# Designing a minibinder for a Caudoviricetes HTH domain

Protein surfaces that mix oily and charged side chains pose a chemical problem: a binder must cover the nonpolar parts without stranding a charge away from water. This helical site is one such surface, with two aromatic rings among acidic, basic and neutral polar groups. It belongs to an HTH DNA binding domain protein from unclassified Caudoviricetes.

Target sequence: MSKQTEIDKLKRRIETLVYENKFLKRENDRLVKKNERMRKKEEQRMKKAEEEEKKELAYFIKQQRTSLDLTRAELARSIGVSSSRLLNYEKGEGRLEGMKEVSEKINDFRKGKNKR

Starting 77-residue minibinder: MTEEERRRLIEEALRYAPAVLEILREDGDEEGARILERRLRRAKSPEELVEFFFRLFVGNDDALRRLVRRARERAAA

A model of the two together, with the target as the first chain:
Amino acid sequence: MSKQTEIDKLKRRIETLVYENKFLKRENDRLVKKNERMRKKEEQRMKKAEEEEKKELAYFIKQQRTSLDLTRAELARSIGVSSSRLLNYEKGEGRLEGMKEVSEKINDFRKGKNKR
Amino acid sequence: MTEEERRRLIEEALRYAPAVLEILREDGDEEGARILERRLRRAKSPEELVEFFFRLFVGNDDALRRLVRRARERAAA
Repeated sequence: MSKQTEIDKLKRRIETLVYENKFLKRENDRLVKKNERMRKKEEQRMKKAEEEEKKELAYFIKQQRTSLDLTRAELARSIGVSSSRLLNYEKGEGRLEGMKEVSEKINDFRKGKNKR
Repeated sequence: MTEEERRRLIEEALRYAPAVLEILREDGDEEGARILERRLRRAKSPEELVEFFFRLFVGNDDALRRLVRRARERAAA
């Protein structure tokens, strides 16, 4: 086999590898964009789930207070939070962790009242 | 009432979920009915539904007993 034939064979192999490399680069770029879109979609899903959880907590906080037949000021004093903070939570406006904390304080207050 | 008794009452209320939804709407609690309906459709486990009712009736055993009685009577009619 001549050296020119081996050179031609290597050239064809290089051309194949260049094509494959270009294809893999384009595929990698596509997958990177797809993953970014999926990540943003998950972030939007998480935000929506958090907003729905806040709406439900707001409902529960208001129902717990109404069931106790207390004004916001009275309940706020009993559990050690400000009336304005409690109002915001009943509107669904606040940090989720704070709303959960207040809901638990109300639960504990109700349980203590029932034992007496 | 004990936690076990309350849990049994909540499970009975869930057995009559359509009646509970009607009662909530009749009482003017449309938001509560919407939340319960969504939870019934989406719940992955019975524990999620128990938590809903537990939060609503913590400290108000009489309201829970009344709800279960009303739901039972409506389901029987």

Every structure and binding verdict here comes from computation rather than experiment. Each mutant is compared with its parent, the best design so far.

## Arginine in place of Asn60

This mutant is classed as affinity-enhancing in prediction. In the binder's loop, Asn60 only grazes target Ser67, Arg110 and Asn114. Arginine rests against Ser67 and Arg110, and the binder's Gly59 backbone gains a hydrogen bond to Arg110. Longer reach probably outweighs the like charges. The mutation is kept.

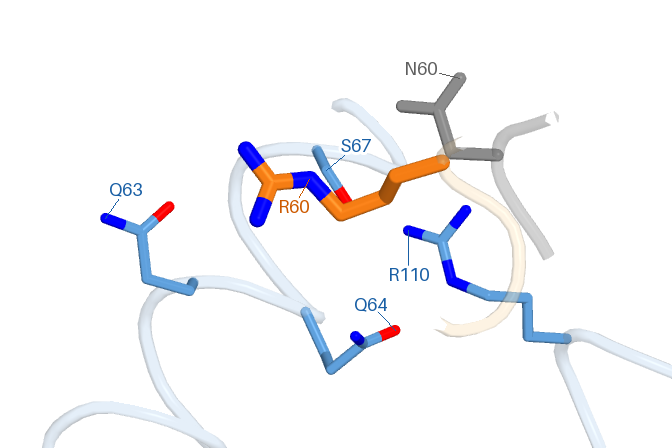
Arginine in place of Asn60 near target Ser67 and Arg110, with the old side chain gray, the new orange and target residues blue. In every panel, a dashed line is a polar contact in that particular model; the text follows the consensus of the predictions, so the two can differ.

## Leucine in place of Asp29, phenylalanine in place of Glu31

In brief, the predicted binding is far worse. Both original residues lie against target Tyr59, and Asp29 also hydrogen-bonds to it, which leucine's side chain cannot do. The mutant has no reliable docked position, and the two effects cannot be separated.

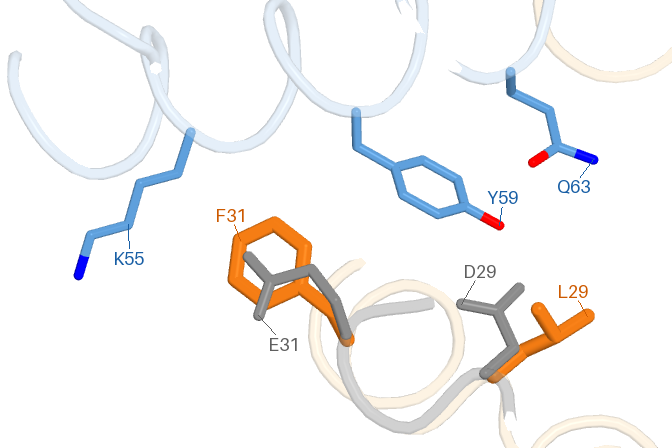
Leucine in place of Asp29 and phenylalanine in place of Glu31, with target Lys55, Tyr59 and Gln63.

## Leucine in place of both Asp29 and Arg60

This complex is predicted to be much less tight than the parent's. The mutations replace a hydrogen-bond partner of target Tyr59 and the residue meeting target Ser67 and Arg110. No dependable pose emerges, and either could be responsible.

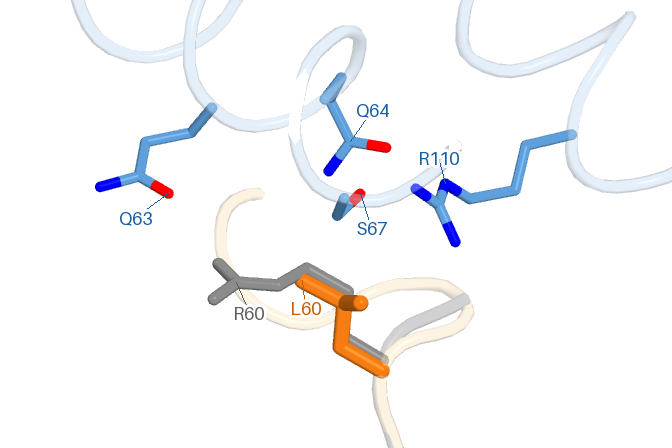
Leucine in place of Arg60, overlaid on the parent's pose near target Ser67 and Arg110.

## Phenylalanine in place of Leu24, tyrosine in place of Arg38

As for this pair, the binder is expected to grip more tightly. Position 24, in helix 1, goes from no steady contact to brushing target Tyr59. In helix 2, Tyr38 still contacts target Glu52 but gives up arginine's salt bridges to Glu52 and Glu56, while binder Phe52 gains contact with Glu56. Added packing may compensate for exposed ion pairs. Both mutations carry forward, their shares unknown.

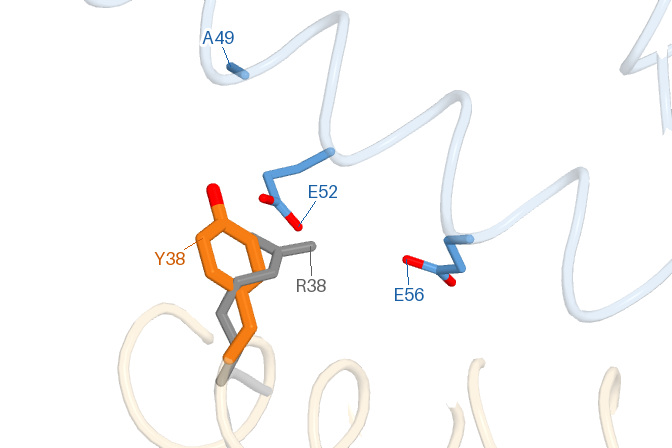
Tyrosine in place of Arg38, with target Ala49, Glu52 and Glu56.

## Glutamate in place of Leu56, phenylalanine in place of Val58

Should these be adopted, the predicted hold becomes far weaker. Binder Leu56, in helix 3, covers target Tyr59 and Phe60, while Val58 meets target Asn107 and Lys111. The mutant cannot be placed with confidence. Burying a carboxylate against aromatic rings is a plausible cause.

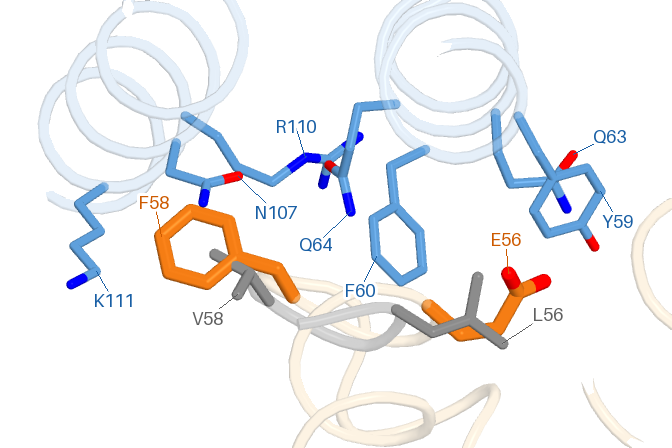
Glutamate in place of Leu56 and phenylalanine in place of Val58, overlaid on the parent's pose near target Tyr59, Phe60, Asn107 and Lys111.

## Phenylalanine in place of Val58

The prediction classes this mutant as affinity-enhancing. Phe58 retains the loop's contacts with target Asn107 and Lys111, and its backbone gains a hydrogen bond to target Gln64. The ring may cover more of lysine's hydrocarbon stem. It joins the parent, and the result implicates Glu56 in the preceding loss.

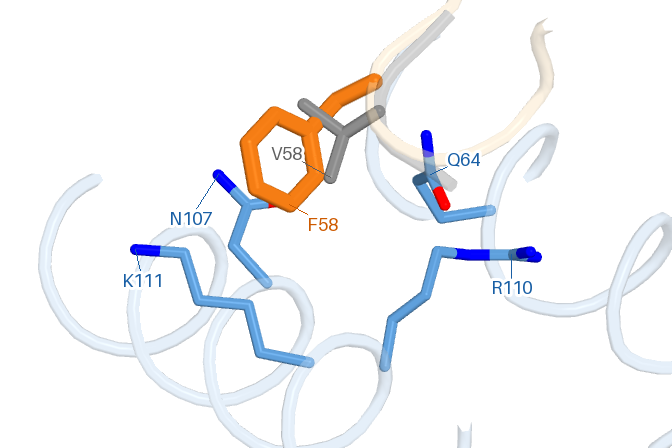
Phenylalanine in place of Val58, with target Gln64, Asn107 and Lys111.

## Tyrosine in place of Glu31

In a word, the forecast is worse. Tyr31, in helix 2, still touches target Tyr59 and adds a hydrogen bond to the backbone of target Lys55. However, binder Arg34 loses its salt bridge to target Glu52, which may outweigh that gain.

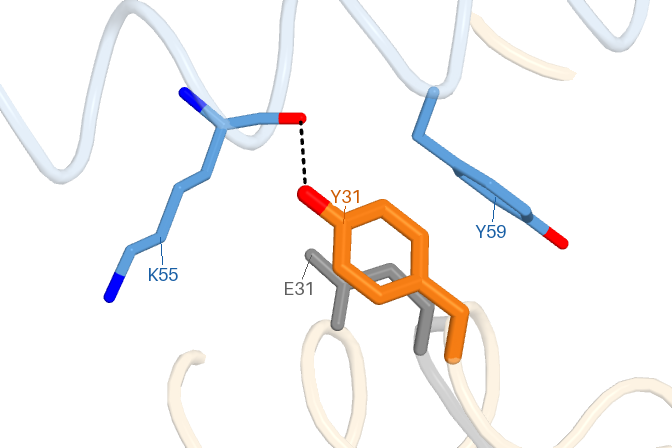
Tyrosine in place of Glu31, with target Lys55 and Tyr59.

## Threonine in place of Asp29, isoleucine in place of Leu56

This complex is modelled as far looser than the parent's, with no trustworthy pose. Both original residues touch target Tyr59, and Leu56 also meets target Phe60 and Gln63. Branching near the backbone could spoil either fit.

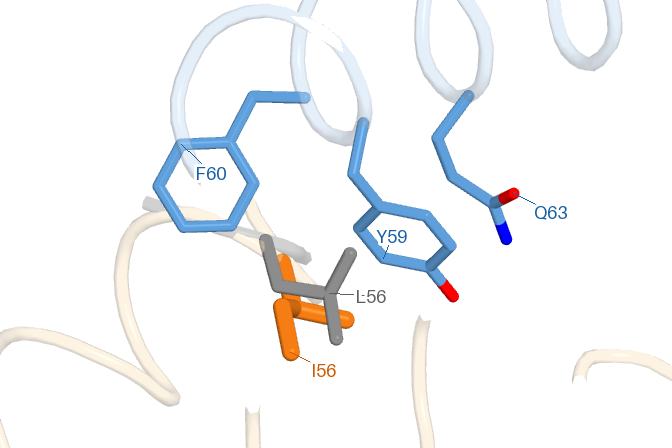
Isoleucine in place of Leu56, with target Tyr59, Phe60 and Gln63.

## Arginine in place of Phe54, methionine in place of Arg55

Regarding this pair, tighter binding is predicted. Position 54, in helix 3, makes no steady target contact before or after. Met55 takes over arginine's contact with target Phe60, and an uncharged, flexible chain may suit that ring better, though neither mutation is tested alone. Binder Leu56 gains a backbone hydrogen bond to target Gln64, and Gly59 switches its own from target Arg110 to Asn114. Both mutations are kept.

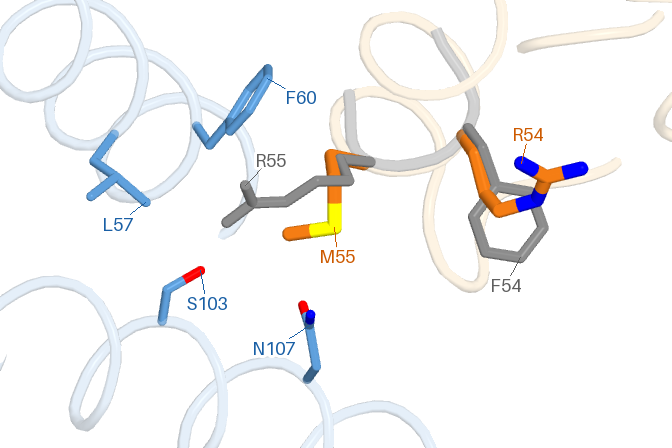
Arginine in place of Phe54 and methionine in place of Arg55, with target Leu57, Phe60, Ser103 and Asn107.

## Tyrosine in place of Glu31, alanine in place of Tyr38

Should both be adopted, the target is expected to be held about equally tightly. Tyr31 keeps contact with target Tyr59, while Ala38 scarcely reaches target Glu52. Binder Arg34 loses its salt bridge, but Ile35 and Arg42 gain contact with target Lys55 and Glu52 respectively, perhaps balancing the losses. The parent stays.

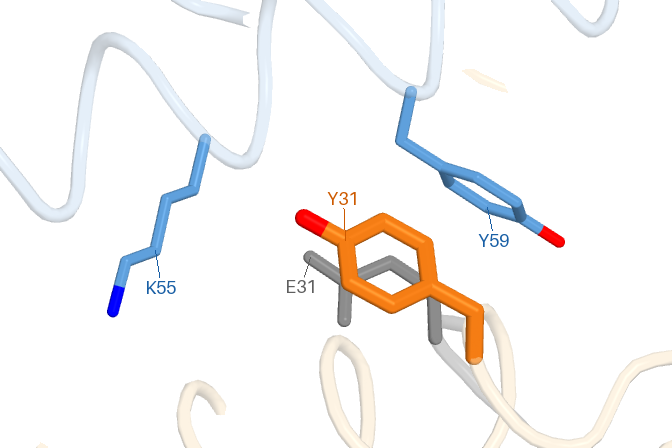
Tyrosine in place of Glu31, with target Lys55 and Tyr59.

## Arginine in place of Tyr38, serine in place of Arg60

This mutant's predicted class is strongly affinity-reducing. Arg38 restores a salt bridge to target Glu56, but binder Phe52 loses contact with that residue. Short Ser60 leaves target Ser67 and hardly reaches Arg110. Lost packing is a likely cause, though either mutation may contribute.

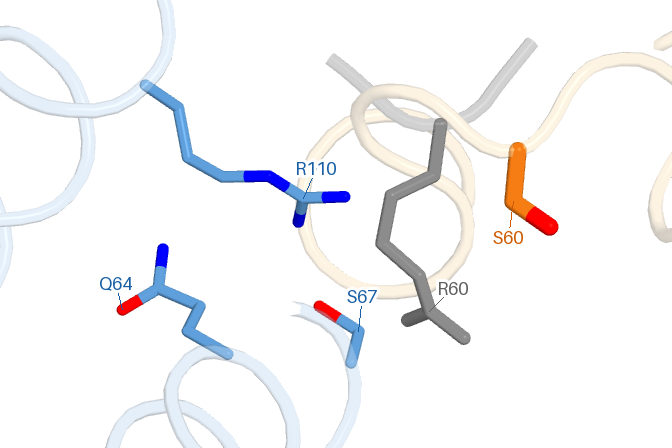
Serine in place of Arg60, with target Gln64, Ser67 and Arg110.

## Isoleucine in place of Met55

Summed up, the computed result is far worse. Both residues lie against target Phe60, so the contacts do not explain it. Since arginine and methionine are both accommodated, the position may prefer a long, flexible chain.

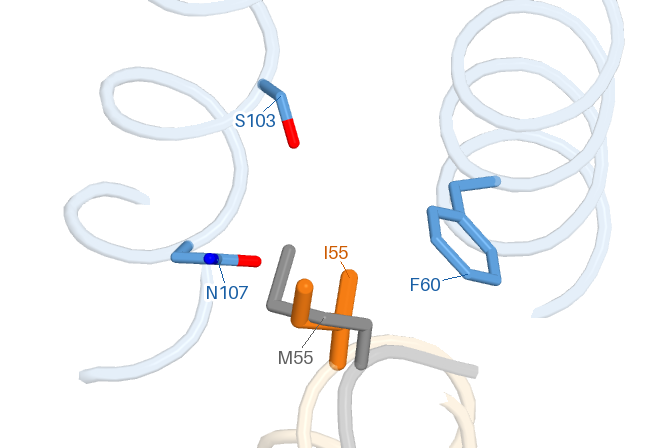
Isoleucine in place of Met55, with target Phe60, Ser103 and Asn107.

## Tyrosine in place of Glu31, on the Met55 parent

The complex is predicted to be much less tight than the parent's. Glu31 touches target Tyr59, whereas the mutant finds no convincing pose. Because Tyr31 with Ala38 is roughly neutral, its effect appears to depend on its neighbours.

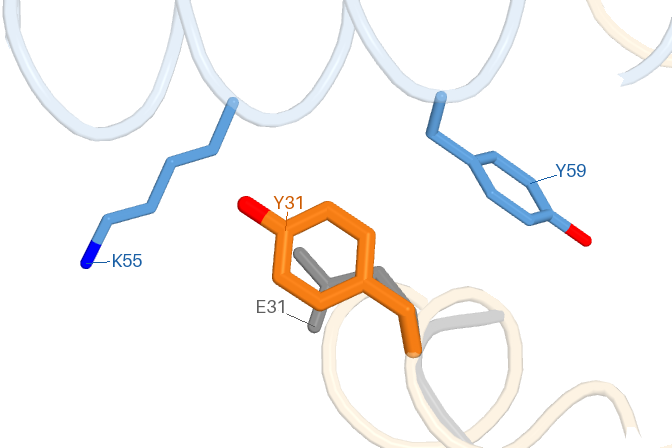
Tyrosine in place of Glu31, overlaid on the parent's pose near target Lys55 and Tyr59.

## Glutamate in place of Phe52

As for this mutation, much looser binding is expected. In helix 3, binder Phe52 covers target Glu56 and Phe60. Glutamate loses both contacts and puts a negative charge near Glu56, so repulsion probably compounds the lost packing.

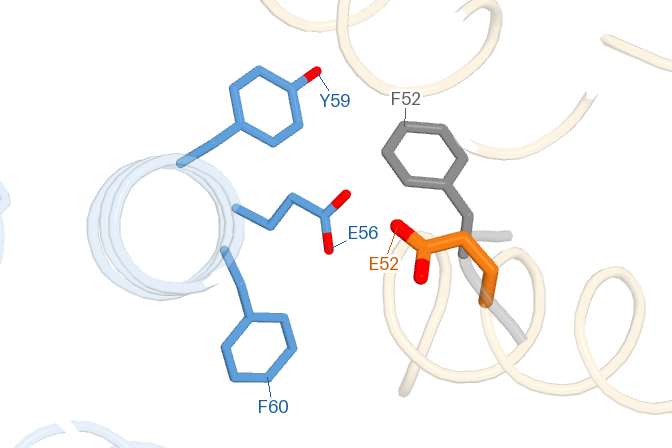
Glutamate in place of Phe52, with target Glu56, Tyr59 and Phe60.

## Leucine in place of Asp29

Should this be adopted, the modelled hold becomes far weaker, with no reliable pose. Leucine cannot reproduce this loop residue's hydrogen bond to target Tyr59. The mutation alone could therefore account for both earlier losses involving Leu29.

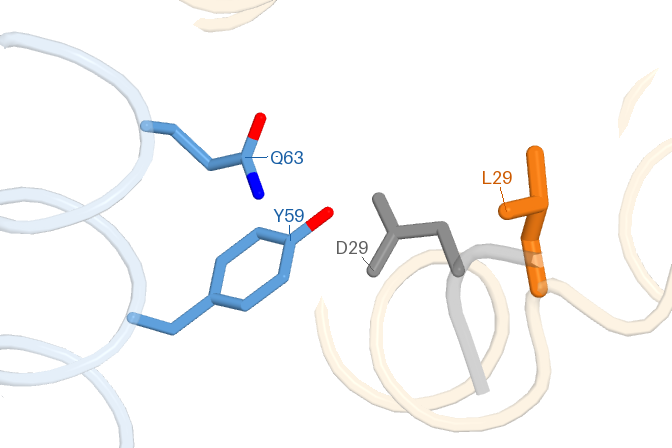
Leucine in place of Asp29, with target Tyr59 and Gln63.

## Alanine in place of Phe24, serine in place of Asp29

In prediction, this mutant is sharply affinity-reducing. It removes a ring that skims target Tyr59 and shortens that tyrosine's hydrogen-bond partner, leaving the docking uncertain. Serine may be a poor substitute for a carboxylate, but Ala24 could also matter.

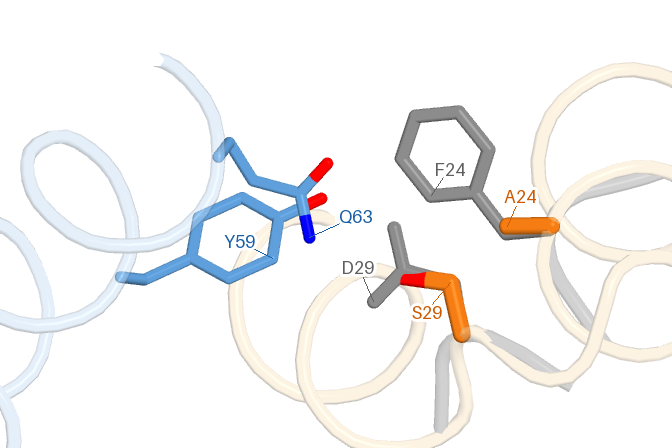
Alanine in place of Phe24 and serine in place of Asp29, overlaid on the parent's pose near target Tyr59 and Gln63.

## The final design and what the target asks for

The best design carries Phe24, Tyr38, Arg54, Met55, Phe58 and Arg60. It has a confidently modelled interface and is predicted to bind far better than the starting binder.

Final sequence: MTEEERRRLIEEALRYAPAVLEIFREDGDEEGARILEYRLRRAKSPEELVEFFRMLFFGRDDALRRLVRRARERAAA

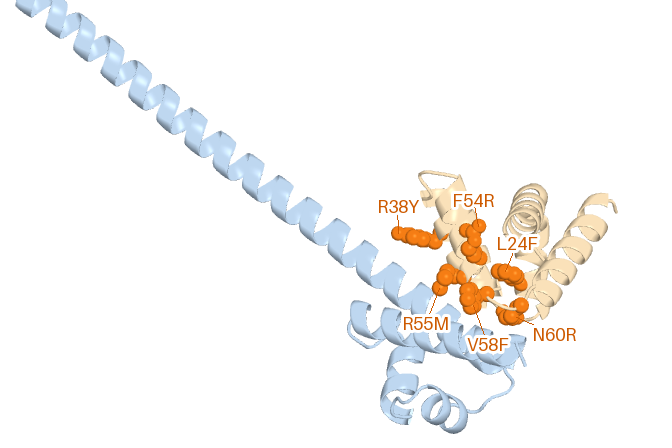
The final complex, with the target pale blue, the binder pale orange and side chains differing from the start as orange spheres.

The predictions favor nonpolar cover for target Tyr59 and Phe60, supplied by binder Ile35, Phe52, Met55 and Leu56. They favor Asp29 as Tyr59's hydrogen-bond partner, with Glu31 alongside. Binder Arg34 and Arg39 pair with target Glu52 and Glu56, while position 38 need not be charged. In the loop, an aromatic ring suits position 58, against target Asn107 and Lys111, and arginine's reach suits position 60, against target Ser67 and Arg110.

The predictions disfavor replacing Asp29, isoleucine at 55, tyrosine at 31 while Tyr38 is present, and a negative charge at 52 or, probably, 56.